# Designing a minibinder against a DUF1492 domain-containing protein

Target, a DUF1492 domain-containing protein: MTAKEYLREIRILDKRIDQKQREFDTLKRGRTYVGGMDYSQERVQTSAGQGFVGLSDKLVDMQREINEDIDRFNDIRHARINQIQQLSRIEYMDILFRRYVQYQSFETIASEMQYSYNYVCNLHGEALREFENKFLSNHKIFFENHDIMVS

Starting binder: GSPQARELRRLAPRFERLARRAKERGDPRFGRLVINLVRTALGLPPINESGRLLEPPTPAELEMRLDDLRDHVENEPVSPEARALAEAVFRAAQ

The predicted pose of the binder on its target:
């Protein structure tokens, strides 16, 4: 897994949670309001009993799943921010944080840091290479073990 | 010459409308990103916000601009037309 792929996972998880929250809100809103004519859902649920309990259980389960996803996301995001903060240069930390944690475009990064686009391109590539070598290389651990066994 | 370049030329009015609408929505950077990717794919130099010619991007810079387009299409609400136009850009960049 490349450093770019690893760091892009933060946004993917964030988007997944956002989609689940919107789905939850839609289901909850549909339960409480349908254009001022939400007689059927309450009447059906009251008369059926099981339908009302089943929908409430679904919403409770869905909220629990969302909360678990949020907790996991925060743990992953925090761990990856801590890795970014261990890079050798402040410019590397700043670029990777802006790009992968704050979701800034490269044009925005260049504008706000007051760097040329070419300089941002170079710093970003260097930062990803250092990040990958430091945190994502099974080669580093395997290479050390292999050298010990060979020597 | 390439089939992908001919496709982009046929779609030029739609790219221009996309960029104009993005500027009207307060997102002129997206419009300029798309136009400059199309220009680069057609062998034309990119332009700044004043319409002045800029130096052609290096391959690494082009990759970063394509990454920005992909991130936008994947993570922002985009119309089916904008998605189709972005796919035409990705095909031409291959």
């Amino acid at each position: 897994m490349t450093a770019k792929e690893y760091l892009r996972e933060i946004r993917i998880l964030d988007k997944r949670i956002d989609q689940k929250q919107r789905e939850f809100d839609t289901l909850k809103r549909g339960r409480t309001y349908v254009g001022g004519m939400d007689y059927s859902q309450e009447r059906v649920q009251t008369s059926a009993g099981q339908g009302f309990v089943g929908l409430s259980d679904k919403l409770v389960d869905m909220q629990r799943e969302i909360n678990e996803d949020i907790d996991r996301f925060n743990d992953i995001r925090h761990a990856r921010i801590n890795q970014i903060q261990q890079l050798s240069r402040i410019e590397y930390m700043d670029i990777l944080f802006r790009r992968y944690v704050q979701y800034q475009s490269f044009e925005t990064i260049a504008s706000e840091m007051q760097y040329s686009y070419n300089y941002v391109c170079n710093l970003h590539g260097e930062a990803l290479r250092e990040f990958e070598n430091k945190f994502l290389s099974n080669h580093k651990i395997f290479f050390e073990n292999h050298d010990i066994m060979v020597s | 010459g390439s089939p992908q370049a001919r496709e982009l030329r046929r779609l030029a009015p739609r790219f221009e409308r996309l960029a104009r609408r993005a500027k009207e929505r307060g997102d002129p950077r997206f419009g300029r990103l798309v136009i400059n990717l199309v220009r680069t794919a057609l062998g034309l130099p990119p332009i700044n916000e004043s319409g002045r010619l800029l130096e052609p991007p290096t391959p690494a810079e082009l990759e970063m601009r394509l990454d920005d387009l992909r991130d936008h299409v994947e993570n922002e609400p985009v119309s089916p037309e904008a998605r189709a136009l972005a796919e035409a850009v990705f095909r031409a960049a291959q």

All structures and outcomes were computed from models of the interface, and none was measured experimentally.

## The middle of helix 3 and positions beyond it

Trial 1 made the edit Asp67Tyr in the binder's third helix, where Asp67 formed a salt bridge with target Lys4. The variant was expected to be a far weaker binder than the starting design, which remained the running best. It could not be placed reliably on the target, perhaps because a bulky, neutral ring could not replace the charge pairing.

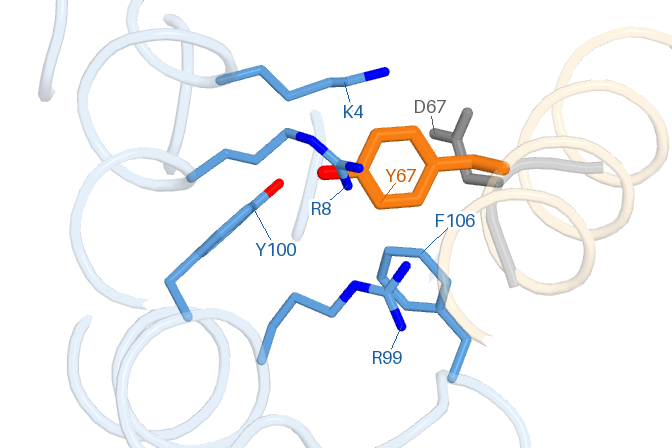
Asp67Tyr laid onto the earlier pose near target Lys4, Arg8 and Arg99, with the old side chain gray, the new one orange and target residues blue. In every panel, a dashed line is a polar contact in that particular model; the discussion ignores those that don't recur across predictions.

Trial 2 combined Arg65Ile + Asp68Gln. Binder Arg65 rested against target Tyr117, while binder Asp68 paired with target Arg99, touched Ser105 and Phe106, and hydrogen-bonded to the Phe106 backbone. A far weaker binder was expected, and its position was uncertain. Losing the well-connected carboxylate was a plausible cause, although either edit could have contributed.

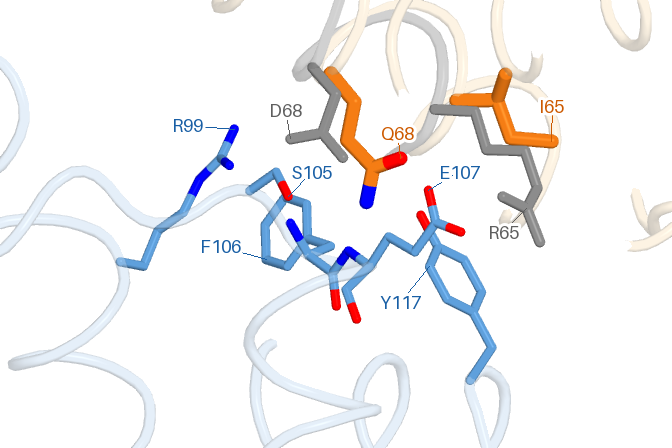
Arg65Ile + Asp68Gln laid onto the earlier pose, with target Arg99, Ser105, Phe106 and Tyr117.

Trial 3 introduced Arg52Glu + Met64Asn. In the binder, loop residue Arg52 had no lasting target contact, and Met64 lay against target Phe106, Tyr117 and Cys121. This design was expected to be a stronger binder and became the running best. Glu52 found no steady partner either, while Asn64 gave up target Tyr117, kept the other contacts and hydrogen-bonded to target His124. That bond may have helped, but the trial did not separate the edits.

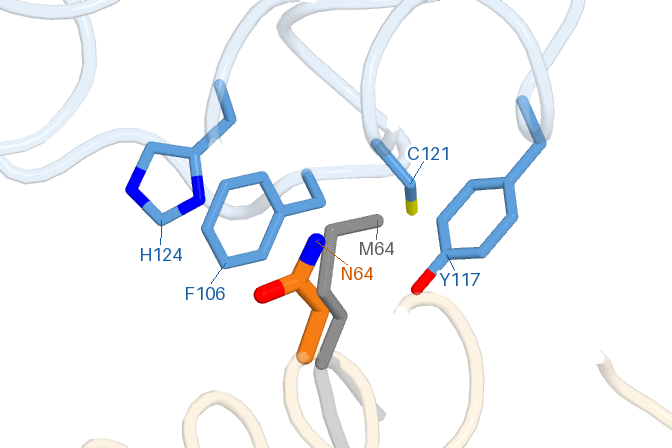
Met64Asn among target Phe106, Tyr117, Cys121 and His124.

Trial 4, Arg70Ile, replaced a helix 3 residue that only grazed target Arg8. The result was expected to be a weaker binder. Ile70 also grazed that arginine, and binder Asn75 gained hydrogen bonds to target Arg11 and Lys15, so the contacts did not explain the decline.

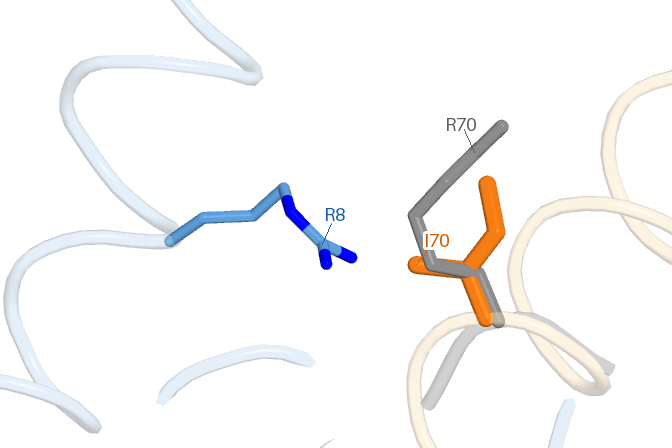
Arg70Ile beside target Arg8.

## Around the target's aromatic patch

Trial 5 paired Glu61Thr + Asn64Phe. Binder Glu61, on helix 3, touched target Tyr117, Asn118 and Cys121 and hydrogen-bonded to Asn118; binder Asn64 met target Phe106, Cys121 and His124. The variant was expected to bind about as well as the running best and was not kept. Thr61 retained only the packing against target Tyr117 and Asn118, while Phe64 touched target Phe106, Tyr117, Cys121 and His124 without the hydrogen bond. The edits could have been individually neutral or could have offset each other.

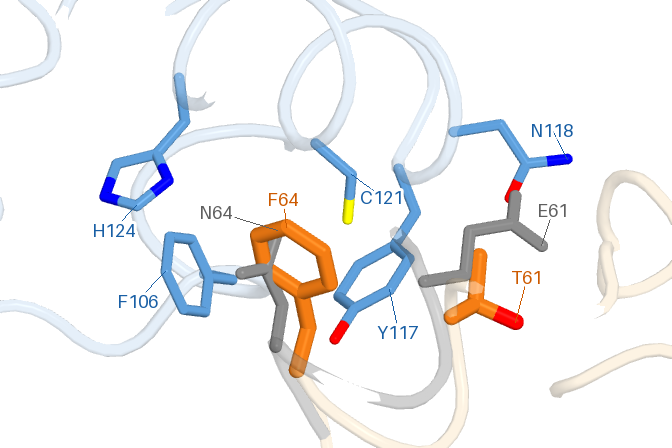
Glu61Thr + Asn64Phe with target Phe106, Tyr117, Asn118, Cys121 and His124.

Trial 6 made Arg29Lys + Asn64Ile, changing a helix 2 residue that brushed target Glu107 along with the partner of target His124. A far weaker binder was expected. No dependable arrangement of the complex emerged. Isoleucine's branched, nonpolar side chain may have fitted poorly and could not keep the hydrogen bond, but its effect was not isolated.

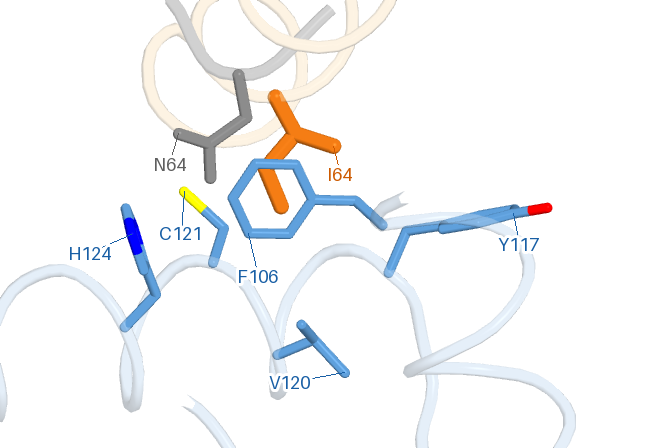
Asn64Ile near target Phe106, Tyr117, Val120, Cys121 and His124.

Trial 7 tested Asn64Trp alone, again replacing the asparagine bonded to target His124. This variant was expected to be a weaker binder. Tryptophan touched target Phe106, Cys121 and His124 without that bond. Binder Glu63 lost its salt bridge to target Lys4, and binder Glu61 shifted its contacts, although binder Asp67 gained a bridge to target Arg99. The large ring probably disturbed how the helix sat.

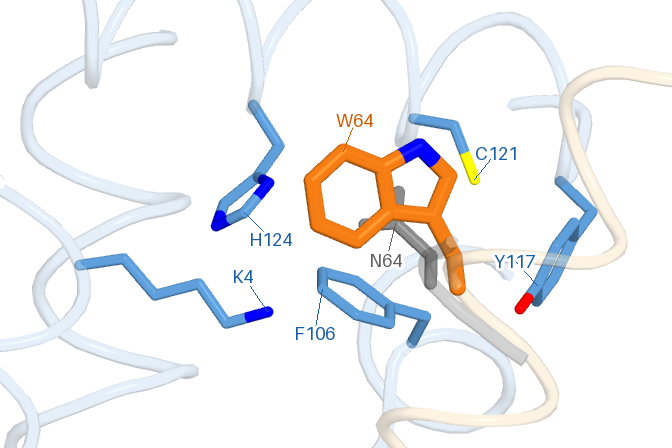
Asn64Trp with target Lys4, Phe106, Cys121 and His124.

Trial 8 combined Arg32Asn + Asp68Ile. Binder Arg32, on helix 2, paired with target Glu107, and binder Asp68 held target Arg99 and the Phe106 backbone. The design was expected to be a far weaker binder and had no well-defined placement. Removing both charge pairs was the likely reason. As in trial 2, the loss of Asp68 was suspect but was not tested alone.

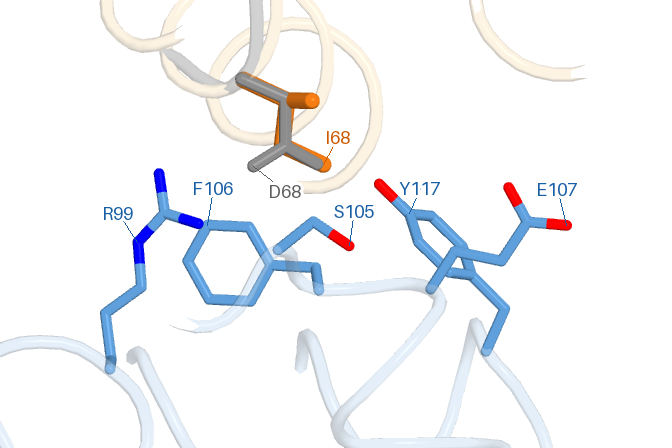
Asp68Ile laid onto the earlier pose, near target Arg99, Ser105, Phe106 and Glu107.

## The ends of helix 3 and the preceding loop

Trial 9, Asn75Gln, lengthened a helix 3 side chain that lay against target Arg11. A weaker binder was expected. Gln75 kept the contact and added a hydrogen bond to the same arginine, leaving the decline unexplained. An extra hydrogen bond was no guarantee of a better prediction.

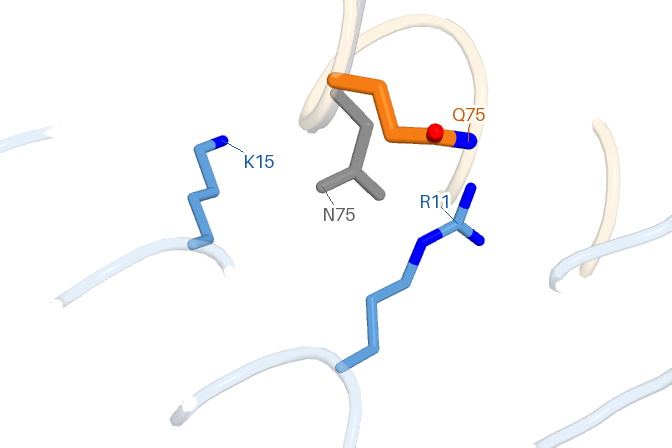
Asn75Gln beside target Arg11 and Lys15.

Trial 10 introduced Thr58Leu + Arg65Tyr. Binder Thr58, in the loop, skimmed target Asn118, and binder Arg65 leaned on target Tyr117. The pair was expected to give a weaker binder. Both new residues kept those contacts. Binder Glu55 and Asn75 gained contacts, but binder Glu74 lost its salt bridge to target Arg8, which may have outweighed them.

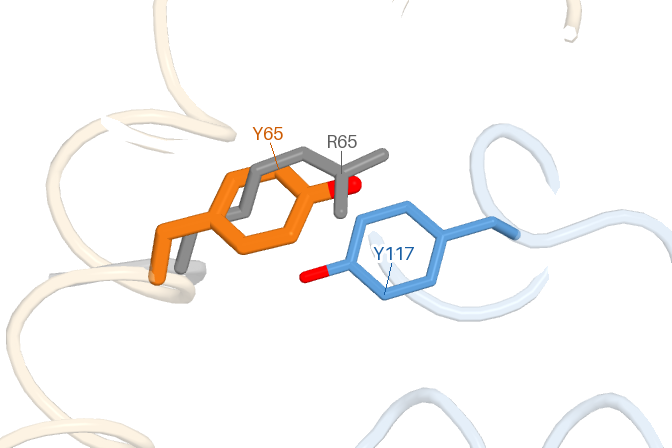
Arg65Tyr beside target Tyr117.

Trial 11 made Glu61Thr alone, replacing the glutamate that touched target Tyr117, Asn118 and Cys121. The variant was expected to be a stronger binder and became the running best. Thr61 lay against target Tyr117 and Cys121, while binder Glu55 and the backbone of binder Pro56 took up hydrogen bonds to target Asn118. The shorter side chain apparently made room for the loop. In hindsight, Phe64 had probably cancelled this benefit in trial 5.

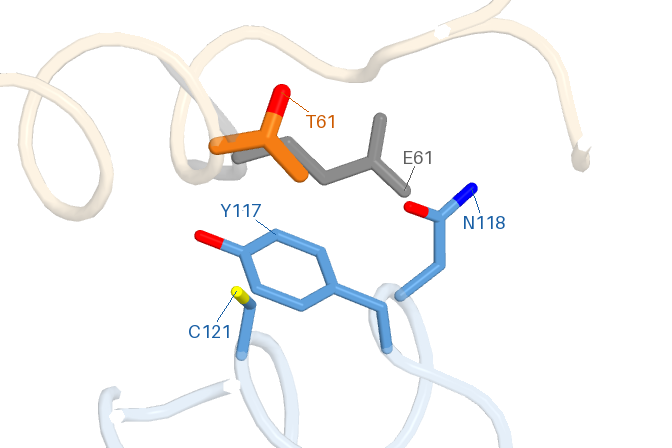
Glu61Thr with target Tyr117, Asn118 and Cys121.

## Helix 2 and the flanks of the interface

Trial 12 paired Arg32Lys + Glu63Lys, at binder residues that formed salt bridges with target Glu107 and Lys4, respectively. The outcome was expected to be a far weaker binder, and the complex could not be modelled with confidence. The first edit preserved charge, whereas the second reversed it, so repulsion from target Lys4 was the likelier, though unproven, cause.

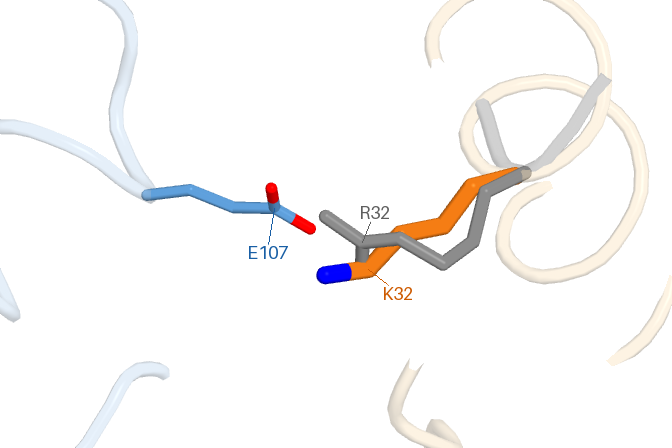
Arg32Lys laid onto the earlier pose, beside target Glu107.

Trial 13 made Arg29Ser + Glu55Asn. Binder Arg29 now lightly touched target Ser105, and binder Glu55 both packed against and hydrogen-bonded to target Asn118. A weaker binder was expected. Ser29 had no persistent contact, and Asn55 only brushed target Ser116 and Asn118. The shorter, neutral residue may have loosened the loop's hold, though Ser29 could have shared the cost.

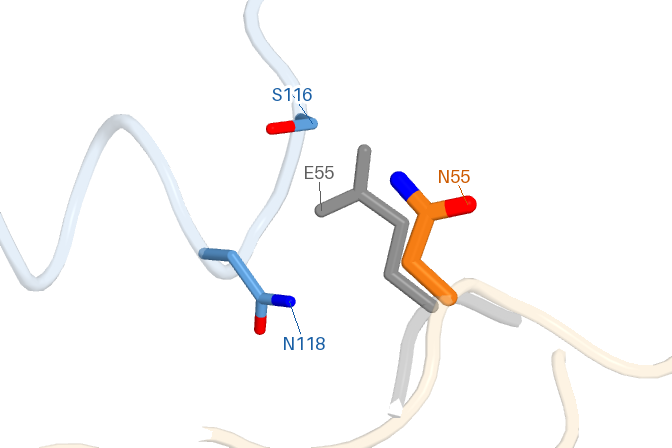
Glu55Asn near target Ser116 and Asn118.

Trial 14, Gly31Ala, added a methyl group at a helix 2 position with no regular target contact. This design was expected to be a stronger binder and became the running best. Ala31 also stayed clear of the target. Binder Asn75 gained a hydrogen bond to target Lys15, and binder Asp71 lost a salt bridge to target Arg11. Because alanine favors helices more than glycine does, a steadier fold was a reasonable inference.

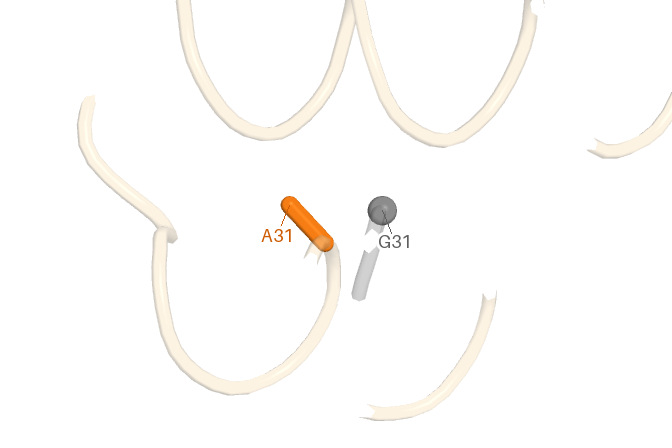
Gly31Ala, with no target residue close enough to draw.

Trial 15 tested Arg65Val. By now binder Arg65 paired with target Glu107 as well as resting on target Tyr117. The variant was expected to be a far weaker binder. Val65 kept the tyrosine contact but lost the salt bridge, and neighboring contacts rearranged. Together with the isoleucine and tyrosine variants, this suggested that the position needed arginine's reach and charge.

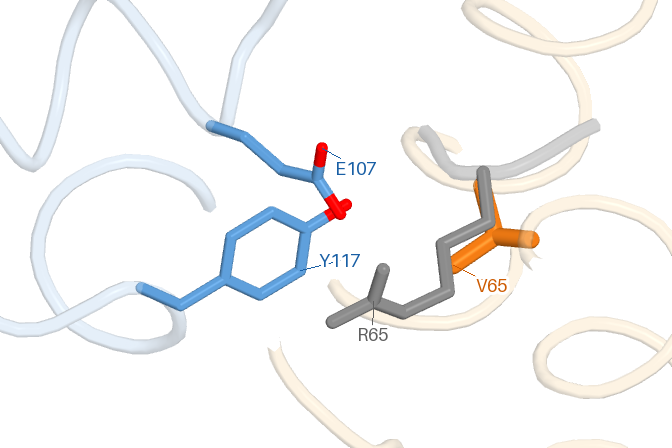
Arg65Val with target Glu107 and Tyr117.

Trial 16, Glu52Arg, restored the original loop residue at a position without a steady target partner. A weaker binder was expected. Arg52 made no lasting contact either, but hydrogen bonds from binder Glu55 to target Ser116 and from binder Asn75 to target Lys15 disappeared. Glu52 may therefore have contributed in trial 3, perhaps through loop shape or long-range attraction to the target's basic residues.

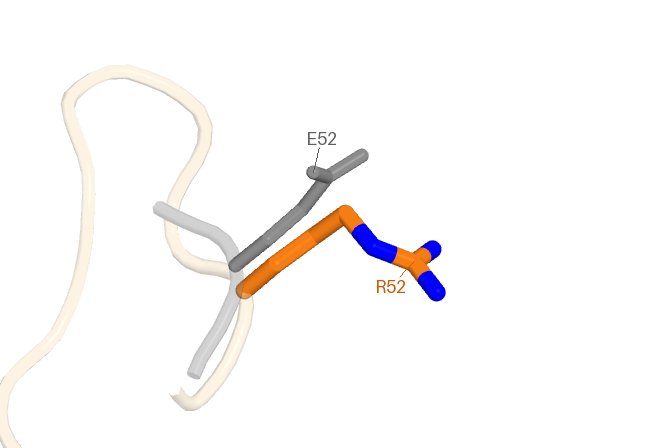
Glu52Arg, with no target residue near enough to show.

## What the target wants from a binder

The overall best design came from trial 14 and carried Gly31Ala + Arg52Glu + Glu61Thr + Met64Asn. It was expected to be a far stronger binder than the start, and its interface was modelled with confidence.

Final binder: GSPQARELRRLAPRFERLARRAKERGDPRFARLVINLVRTALGLPPINESGELLEPPTPATLENRLDDLRDHVENEPVSPEARALAEAVFRAAQ

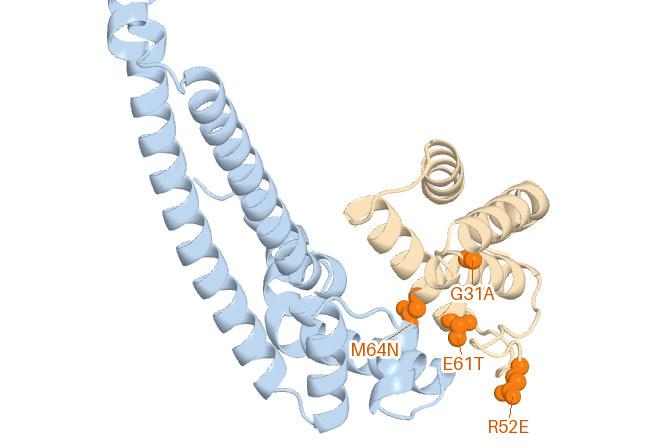
The whole final complex, with the target pale blue, the binder pale orange and side chains that differ from the start as orange spheres.

The predictions favored an acidic face on helix 3 opposite the target's basic residues: Glu63 and Asp67 for target Lys4, Asp68 and Asp71 for target Arg99, and Asp71 and Glu74 for target Arg8. Target Glu107 called for the opposite charge, supplied by binder Arg32 and Arg65, with a further hydrogen bond from binder Asn36.

Around target Phe106, Tyr117 and Cys121, the models favored compact polar side chains, binder Thr61 and Asn64, with binder Glu55 and the Pro56 backbone engaging target Asn118. They also preferred binder Ala31 and Glu52 away from direct contact, and the original Arg70 and Asn75 on helix 3.

The changes to avoid, according to these predictions, were neutralizing or reversing the salt-bridging charges, replacing binder Arg65 with a side chain that offered only packing, and placing bulky or branched hydrophobic residues at binder position 64. The evidence was clearest where an edit had been tested alone.